Side-chain substitutions in a minibinder against a bacterial PDZ domain-containing protein

The target, a PDZ domain-containing protein from the bacterial candidate phyla (possibly a single domain of it), had the sequence: MLSPRDDLQELDELQEDDASKQDEPNTETIIGDTPDDTVALKANTRGKSLLGLDVRPITPEVARQLNLRGTEGVVVVRVEEDGAAAEAGLQRGDVIREVNRQRVRSMQDFERATRDLKEGDRVTLLLQRGSQALYVAFTVARG

The starting design, a minibinder of 63 residues, had the sequence: QFFPRFTYVFRFRLDGYDIVFYINEKGNVLLEVPNPERDDSEENRRMRRAYREAFERLLKLLQ

This is the structural model for those sequences.
């Protein structure tokens, strides 16, 4: 139920950045498990900053669209054009199954497998692309 | 092109498989694995082990 009284919400047109959510203190505040959101953000940050990849969890809908057996792994949703992953041939729609021989079943696994990578380290990936698998190796570079 | 960023081809035979790698000037390596991991038969497990072993051997040679 929307609050009916605007005078109760007149906290000044704060310059709350637009990246903030709608206000409604109780609307999205309880959106579920904080640890899961934090892990997903960390994993995505590592992928972007080190590898030039934007990765996401595999939802059941994504699994159906990609004809996957289940939802294990992470899916590449964007590859930065000048990044290390692009140079190594990664593409949107790739599913990452391993990083440096560590199995990746979730965003948590991806974050764990990438947390200690540094510029100059070699990275190996096991990918699924359609009905094929790919092994890829490349060096982490500043993207 | 499927692999436009890769200039060199290296062929490696292991356990009866002809395994083809693509390598570029930056030392990036790409290897396609036929018949991906959807089939857990002993034959496919043997193939995947051979491809992984070849991949690891190549990486040691390039370090």
């Amino acid at each position: 139920m929307l609050s009916p009284r605007d005078d109760l919400q007149e906290l000044d047109e704060l310059q709350e950045d637009d990246a903030s959510k709608q206000d409604e203190p109780n609307t999205e505040t309880i959106i579920g498990d904080t640890p899961d959101d934090t892990v997903a953000l960390k994993a995505n940050t590592r992928g972007k900053s080190l590898l030039g990849l934007d990765v996401r969890p595999i939802t059941p809908e994504v699994a159906r669209q990609l004809n996957l057996r289940g939802t294990e792994g992470v899916v590449v949703v964007r590859v930065e054009e000048d990044g290390a992953a692009a140079e190594a041939g990664l593409q949107r729609g790739d599913v990452i199954r391993e990083v440096n021989r560590q199995r990746v079943r979730s965003m948590q696994d991806f974050e764990r497998a990438t947390r200690d990578l540094k510029e100059g380290d070699r990275v190996t990936l096991l990918l699924q692309r359609g009905s094929q698998a790919l092994y890829v190796a490349f060096t982490v570079a500043r993207g | 092109q499927f692999f436009p960023r890769f200039t060199y081809v290296f062929r490696f035979r292991l356990d009866g498989y002809d395994i083809v790698f693509y390598i570029n000037e930056k030392g990036n390596v790409l290897l396609e694995v036929p018949n991906p991991e959807r089939d857990d038969s002993e034959e496919n497990r043997r193939m995947r082990r051979a491809y992984r072993e070849a991949f690891e051997r190549l990486l040691k040679l390039l370090q």

The site lay along the edge of a target strand. Binder V29 and L31, in the third strand, and V33, just beyond it, formed backbone hydrogen bonds with target A137, Y135 and A133. From the binder's helix, F55 rested against target T124, Y135, V136 and A137, while R52 and E56 formed salt bridges with target E98 and R101. Binder loops reached target A86 to A88 in one direction and target N67, R69 and R97 in another.

All structures and outcomes described here were computed, not measured. Each candidate was made from the best design so far, the incumbent, and compared with it.

The first candidate, R52N in the helix, was predicted to be damaging. Arginine had paired with target E98 and lain against target Y135, whereas the short, neutral asparagine only grazed target R101 and Y135. The loss of charge, reach or both probably accounted for the result, and the starting design remained the incumbent.

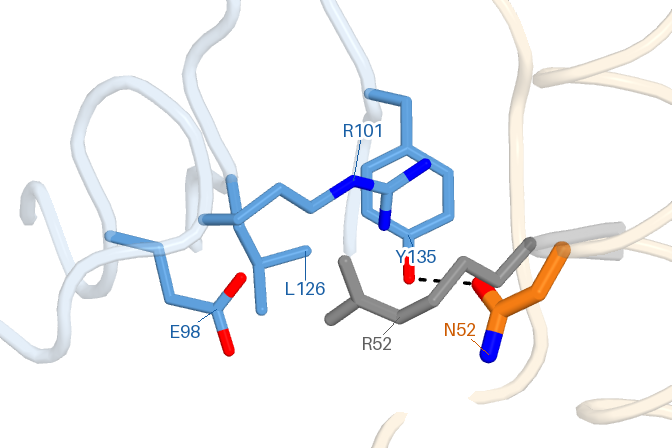
Binder R52N near target E98, R101 and Y135, with the old side chain in gray, the new one in orange and target residues in blue. The close-ups each come from a single predicted structure, whose polar contacts are dashed; the discussion ignores those that don't recur across predictions.

The loop substitution R38E left predicted affinity about the same. Arginine had contacted target N67 and R69 and hydrogen-bonded with both, but glutamate merely brushed R69. Those contacts may have been worth little, or a negative charge near R69 may have offset their loss. A tie did not displace the incumbent.

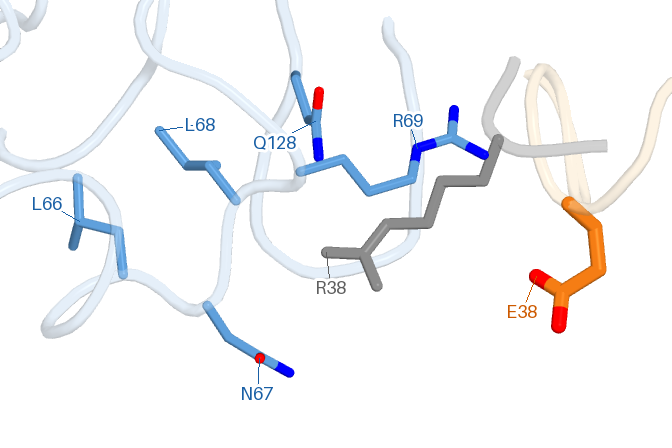
Binder R38E beside target N67, L68 and R69.

With F55H+L62A, both in the helix, predicted affinity decreased sharply. The candidate could not be placed reliably on the target, so its contacts were unknown. Binder F55 had covered a largely nonpolar patch, while L62 had scarcely reached target R122. The smaller, more polar histidine was thus the likelier cause, although the pair did not isolate it.

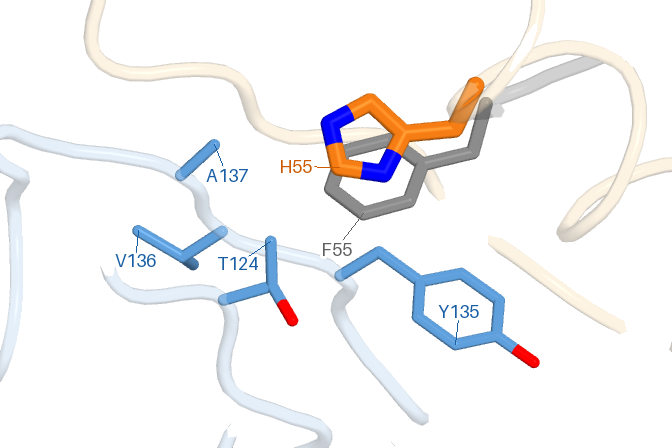
Binder F55H, laid onto the incumbent's pose, with target T124, Y135, V136 and A137.

F2L, near the binder's amino terminus, was predicted to be tolerated. Neither phenylalanine nor leucine kept a lasting contact with the target, which suggested that the size of this loop side chain mattered little. The substitution was not retained.

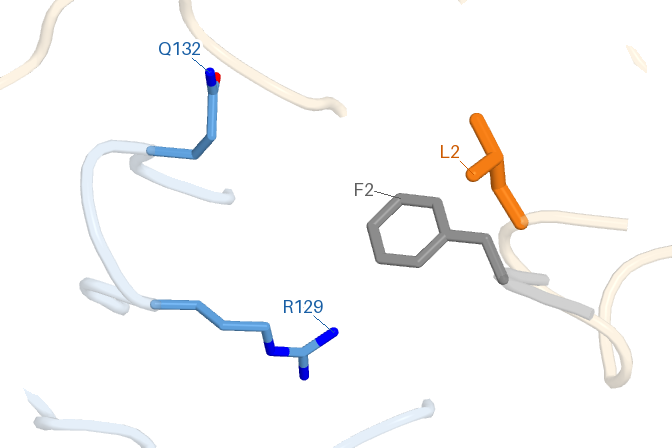
Binder F2L with target R129 and Q132.

L31V+L59I made no appreciable difference to predicted affinity and was also set aside. In the third strand, valine kept the backbone hydrogen bond to target Y135 but lost leucine's packing against it. In the helix, isoleucine only skimmed target R122 and A137, where leucine had made closer contact. Both positions seemed able to spare some packing while the strand pairing held.

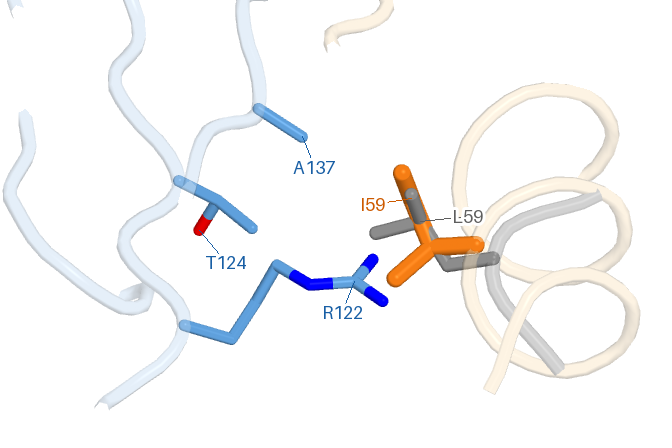
Binder L59I near target R122, T124 and A137.

The candidate Q1P+I19V was predicted to be neutral. Binder position 1, at the chain's end, and position 19, in the second strand, had no persistent target contact before or after substitution. The incumbent stood.

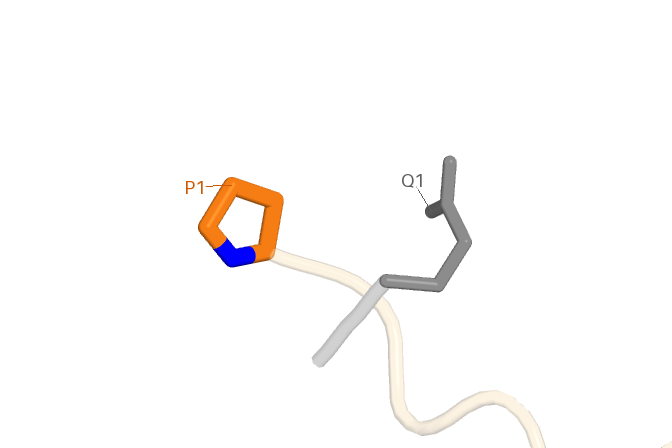
Binder Q1P, with the old binder laid onto the new pose and no target residue close enough to draw.

K26R, in a binder loop, was predicted to be tolerated, without gain. Arginine reproduced both the packing and the salt bridge that lysine had made with target E87. Either long, positive side chain apparently suited this acidic helix residue, and lysine stayed.

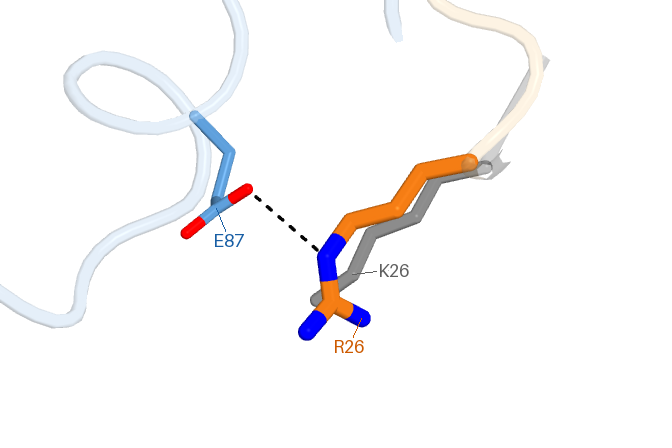
Binder K26R beside target E87.

E37D+R52K left predicted affinity essentially unchanged and was not adopted. In the loop, aspartate preserved the salt bridge to target R97 and added contacts with target R69. In the helix, lysine still lay against target Y135 but lacked the bridge to target E98. Set beside R52N, this suggested that a long, positive side chain could serve without that particular bridge, though the new contacts of D37 might have concealed a cost.

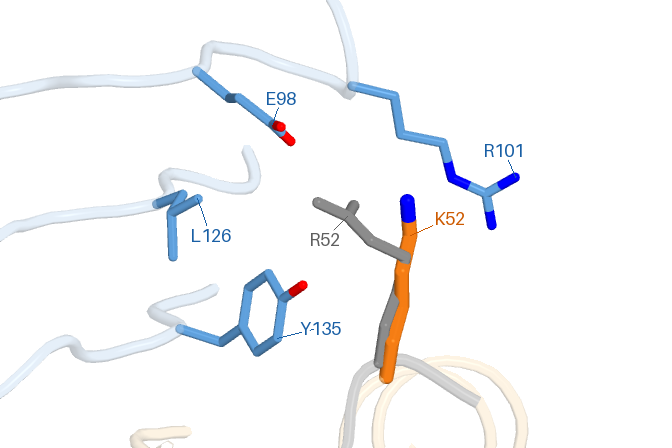
Binder R52K with target E98, R101 and Y135.

F55M+L62W was predicted to be severely damaging. Methionine reached target T124 and Y135 but gave up V136 and A137, and tryptophan found no stable partner. Binder R5 also lost contacts with target A86 and E87, and new contacts elsewhere did not compensate. A flexible chain was plausibly a poor replacement for the broad ring at position 55, although L62W could have contributed.

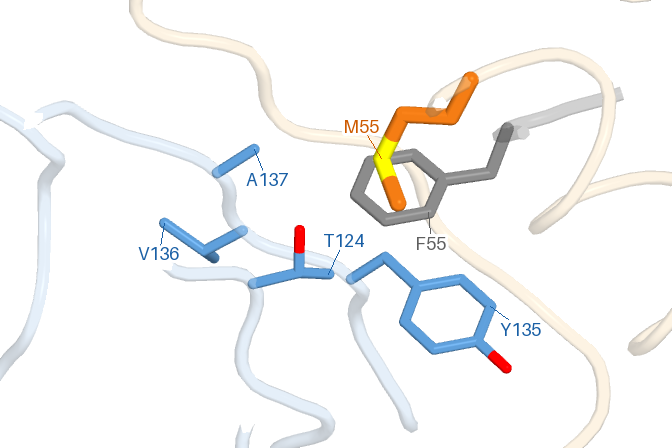
Binder F55M against target T124, Y135, V136 and A137.

For F55I+L62A, predicted affinity again decreased greatly. Isoleucine retained only target Y135 among the ring's partners, and alanine had no lasting target contact. The binder shifted, gaining contacts with target S131, Q132 and L134 while losing others at A86 to A88. Hydrophobicity alone appeared insufficient at position 55, with the caveat that position 62 had changed too.

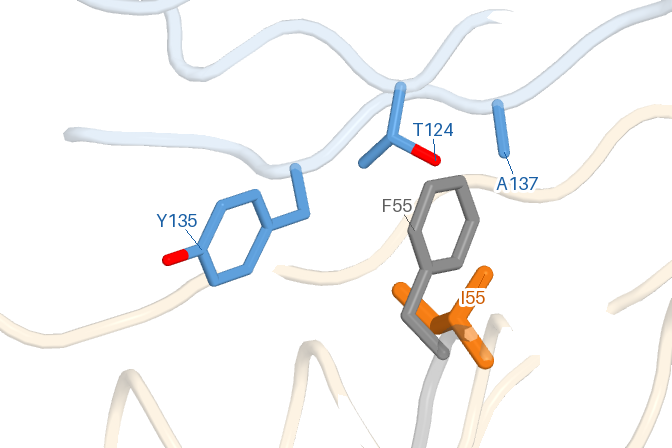
Binder F55I, with the old binder laid onto the new pose, near target T124, Y135 and A137.

L30I+R52Q was predicted to be damaging. In the third strand, leucine's packing against target V136 gave way to several glancing contacts. Glutamine stayed against target Y135 but could not form a salt bridge with target E98, and binder R5 lost contacts as well. The result fitted a preference for positive charge at position 52, but the effects of the two substitutions could not be separated here.

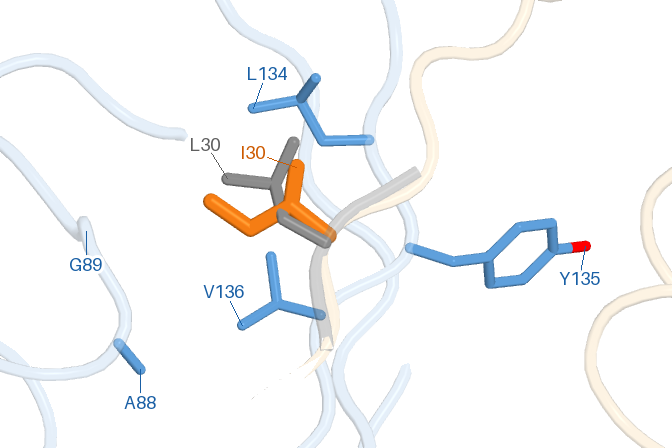
Binder L30I among target A88, G89, L134, Y135 and V136.

F55K alone caused a large decrease in predicted affinity. No dependable arrangement of the complex emerged. Lysine would have removed the aromatic surface and brought a charge to the patch around target Y135 and A137, where shedding its water would probably be costly. Because L62 was untouched, this candidate showed that a change at position 55 sufficed for a severe predicted loss.

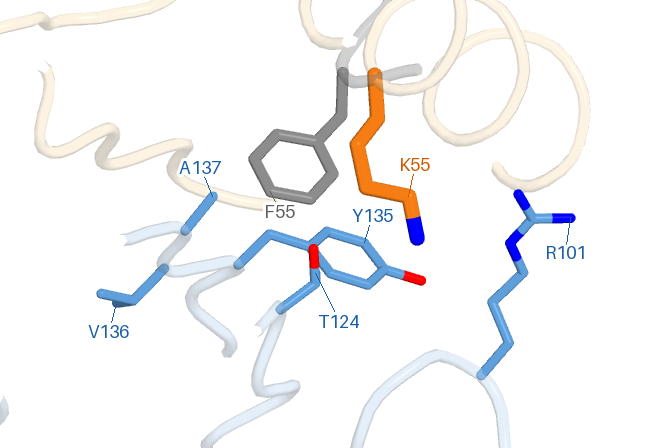
Binder F55K with target R101, T124, Y135 and A137.

E32P, in the third strand, was predicted to be advantageous and became the incumbent. The contacts did not explain the gain: glutamate had packed against target L134, proline only brushed Q132 to L134, and binder L30 lost its packing with target V136. One possibility was that proline, which restricts backbone rotation, held the neighboring L31 and V33 in a shape suited to pairing with the target. Subsequent candidates all carried P32.

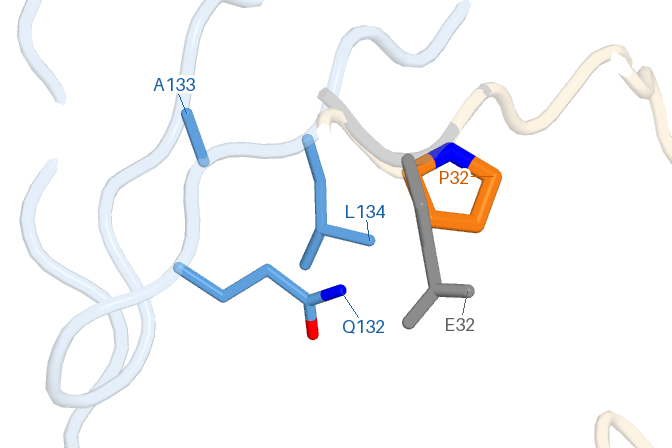
Binder E32P alongside target Q132, A133 and L134.

On this new background, R5Q was predicted to be tolerated but was not kept. Glutamine still touched target E87, without arginine's salt bridge to it or its hydrogen bond to the backbone of target A86. Binder L30 regained contact with target V136. The polar contacts of this loop position seemed dispensable, or at least easily offset.

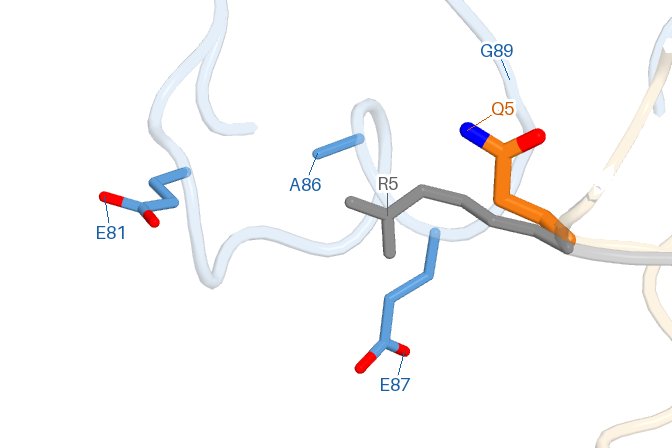
Binder R5Q near target A86, E87 and G89.

L30I+N44M produced no clear change in predicted affinity, and the incumbent remained. Leucine, which now rested on target L134, was replaced by an isoleucine making only light contacts, while helix position 44 had no steady partner on the target in either form. The binder shifted, and its R5 let go of target E87. Tolerance of L30I here pointed toward R52Q as the cause of the earlier loss, although the backgrounds differed.

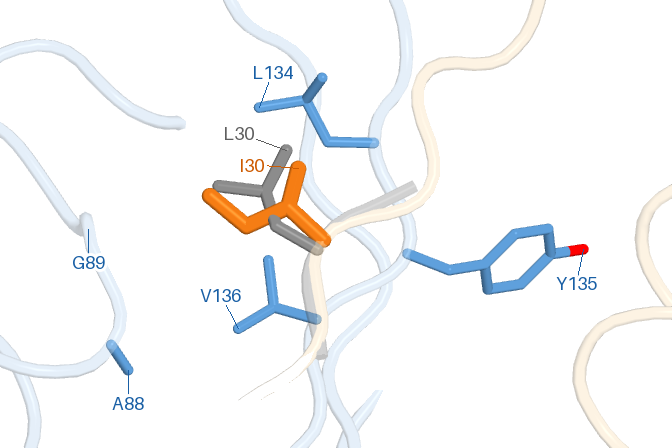
Binder L30I with target A88, G89 and L134 to V136.

E37F+E56D was likewise predicted to be neutral and was not carried forward. Binder E37 barely reached target S131 in this incumbent, whereas phenylalanine packed against target Q128 and A133. The shorter aspartate at position 56 kept the salt bridge to target R101 but lost its packing there. Binder L31 and R38 lost packing too, so gains and losses may have cancelled.

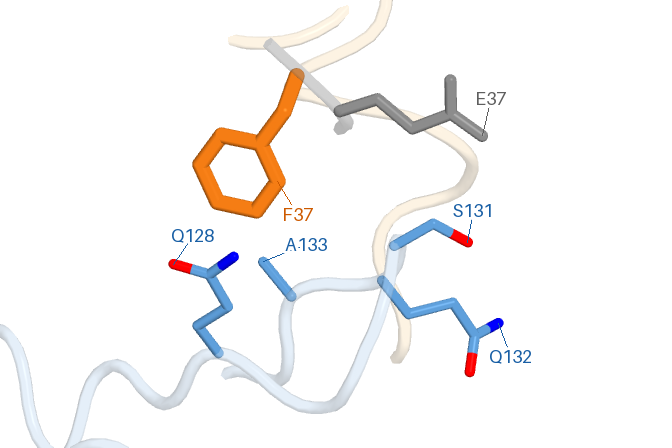
Binder E37F near target Q128, S131 and A133.

With E37T+R52D, predicted affinity decreased steeply. Threonine merely exchanged one marginal contact for another. Aspartate kept packing and a hydrogen bond with target Y135, but put a negative charge where arginine had paired with target E98, and binder L30, D40 and F55 each lost a contact. Repulsion was a reasonable inference: candidates with lysine, a neutral amide and aspartate at position 52 fared progressively worse, although only asparagine had been tried alone.

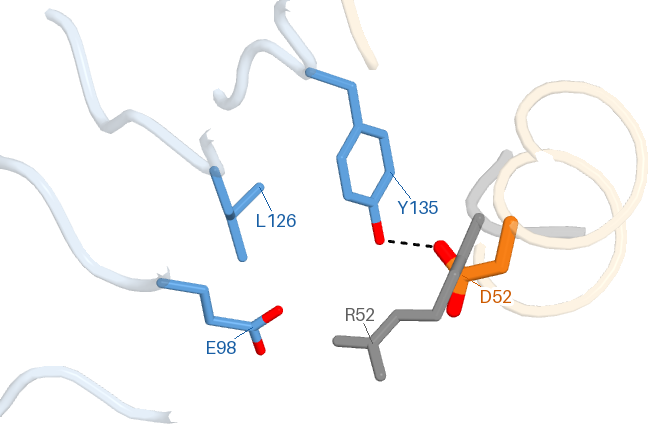
Binder R52D with target E98, L126 and Y135.

T7P+F12M increased predicted affinity, and this candidate became the incumbent. Neither loop position 7 nor position 12, in the first strand, had a sustained target contact before or after. Nearby, binder F6 gained packing against target G89, while R5 lost its packing and salt bridge with target E87. Proline may have reshaped the loop, or methionine may have adjusted the binder's own packing, but neither could be credited separately.

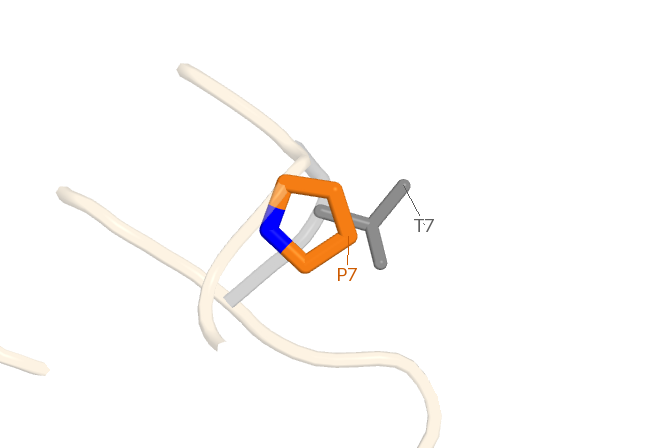
Binder T7P, with no target residue near enough to be drawn.

The best design overall was therefore the starting sequence with T7P+F12M+E32P. Its predicted affinity exceeded that of the start, and its interface was modelled with confidence.

Its sequence was: QFFPRFPYVFRMRLDGYDIVFYINEKGNVLLPVPNPERDDSEENRRMRRAYREAFERLLKLLQ

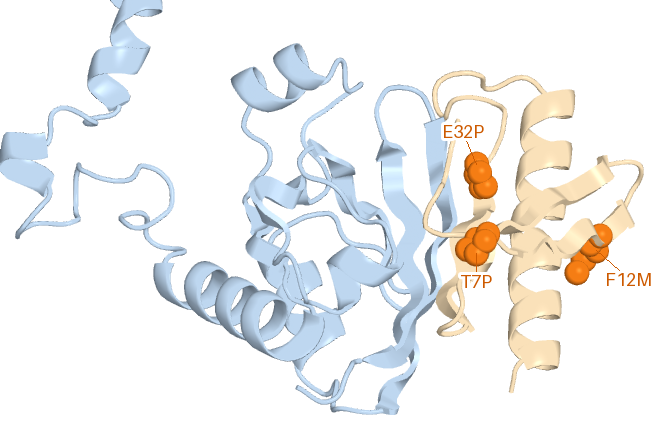
The whole final complex, with the target in pale blue, the binder in pale orange and the side chains changed by T7P+F12M+E32P as orange spheres.

Taken together, the predictions favored a binder that paired its backbone at positions 29, 31 and 33 with target A137, Y135 and A133, and supported that pairing from the helix. Binder position 55 called for phenylalanine over target T124 and Y135 to A137. Position 52 called for a long, positive side chain, arginine or perhaps lysine, against target Y135 and near E98. Around this core, the best design matched charges, with binder K26 facing target E87, E37 facing R97, D40 facing R69 and E56 facing R101. Binder positions 5, 26, 37, 38 and 56 accepted alternatives with little predicted effect.

The predictions argued against replacing F55 with an aliphatic, polar or charged residue, and against a neutral amide or, above all, an acid at position 52. They favored proline at position 32 and the combination of proline at 7 with methionine at 12. Those side chains had little or no contact with the target, which suggested that, with the central contacts preserved, the predicted gains came from the binder's own conformation.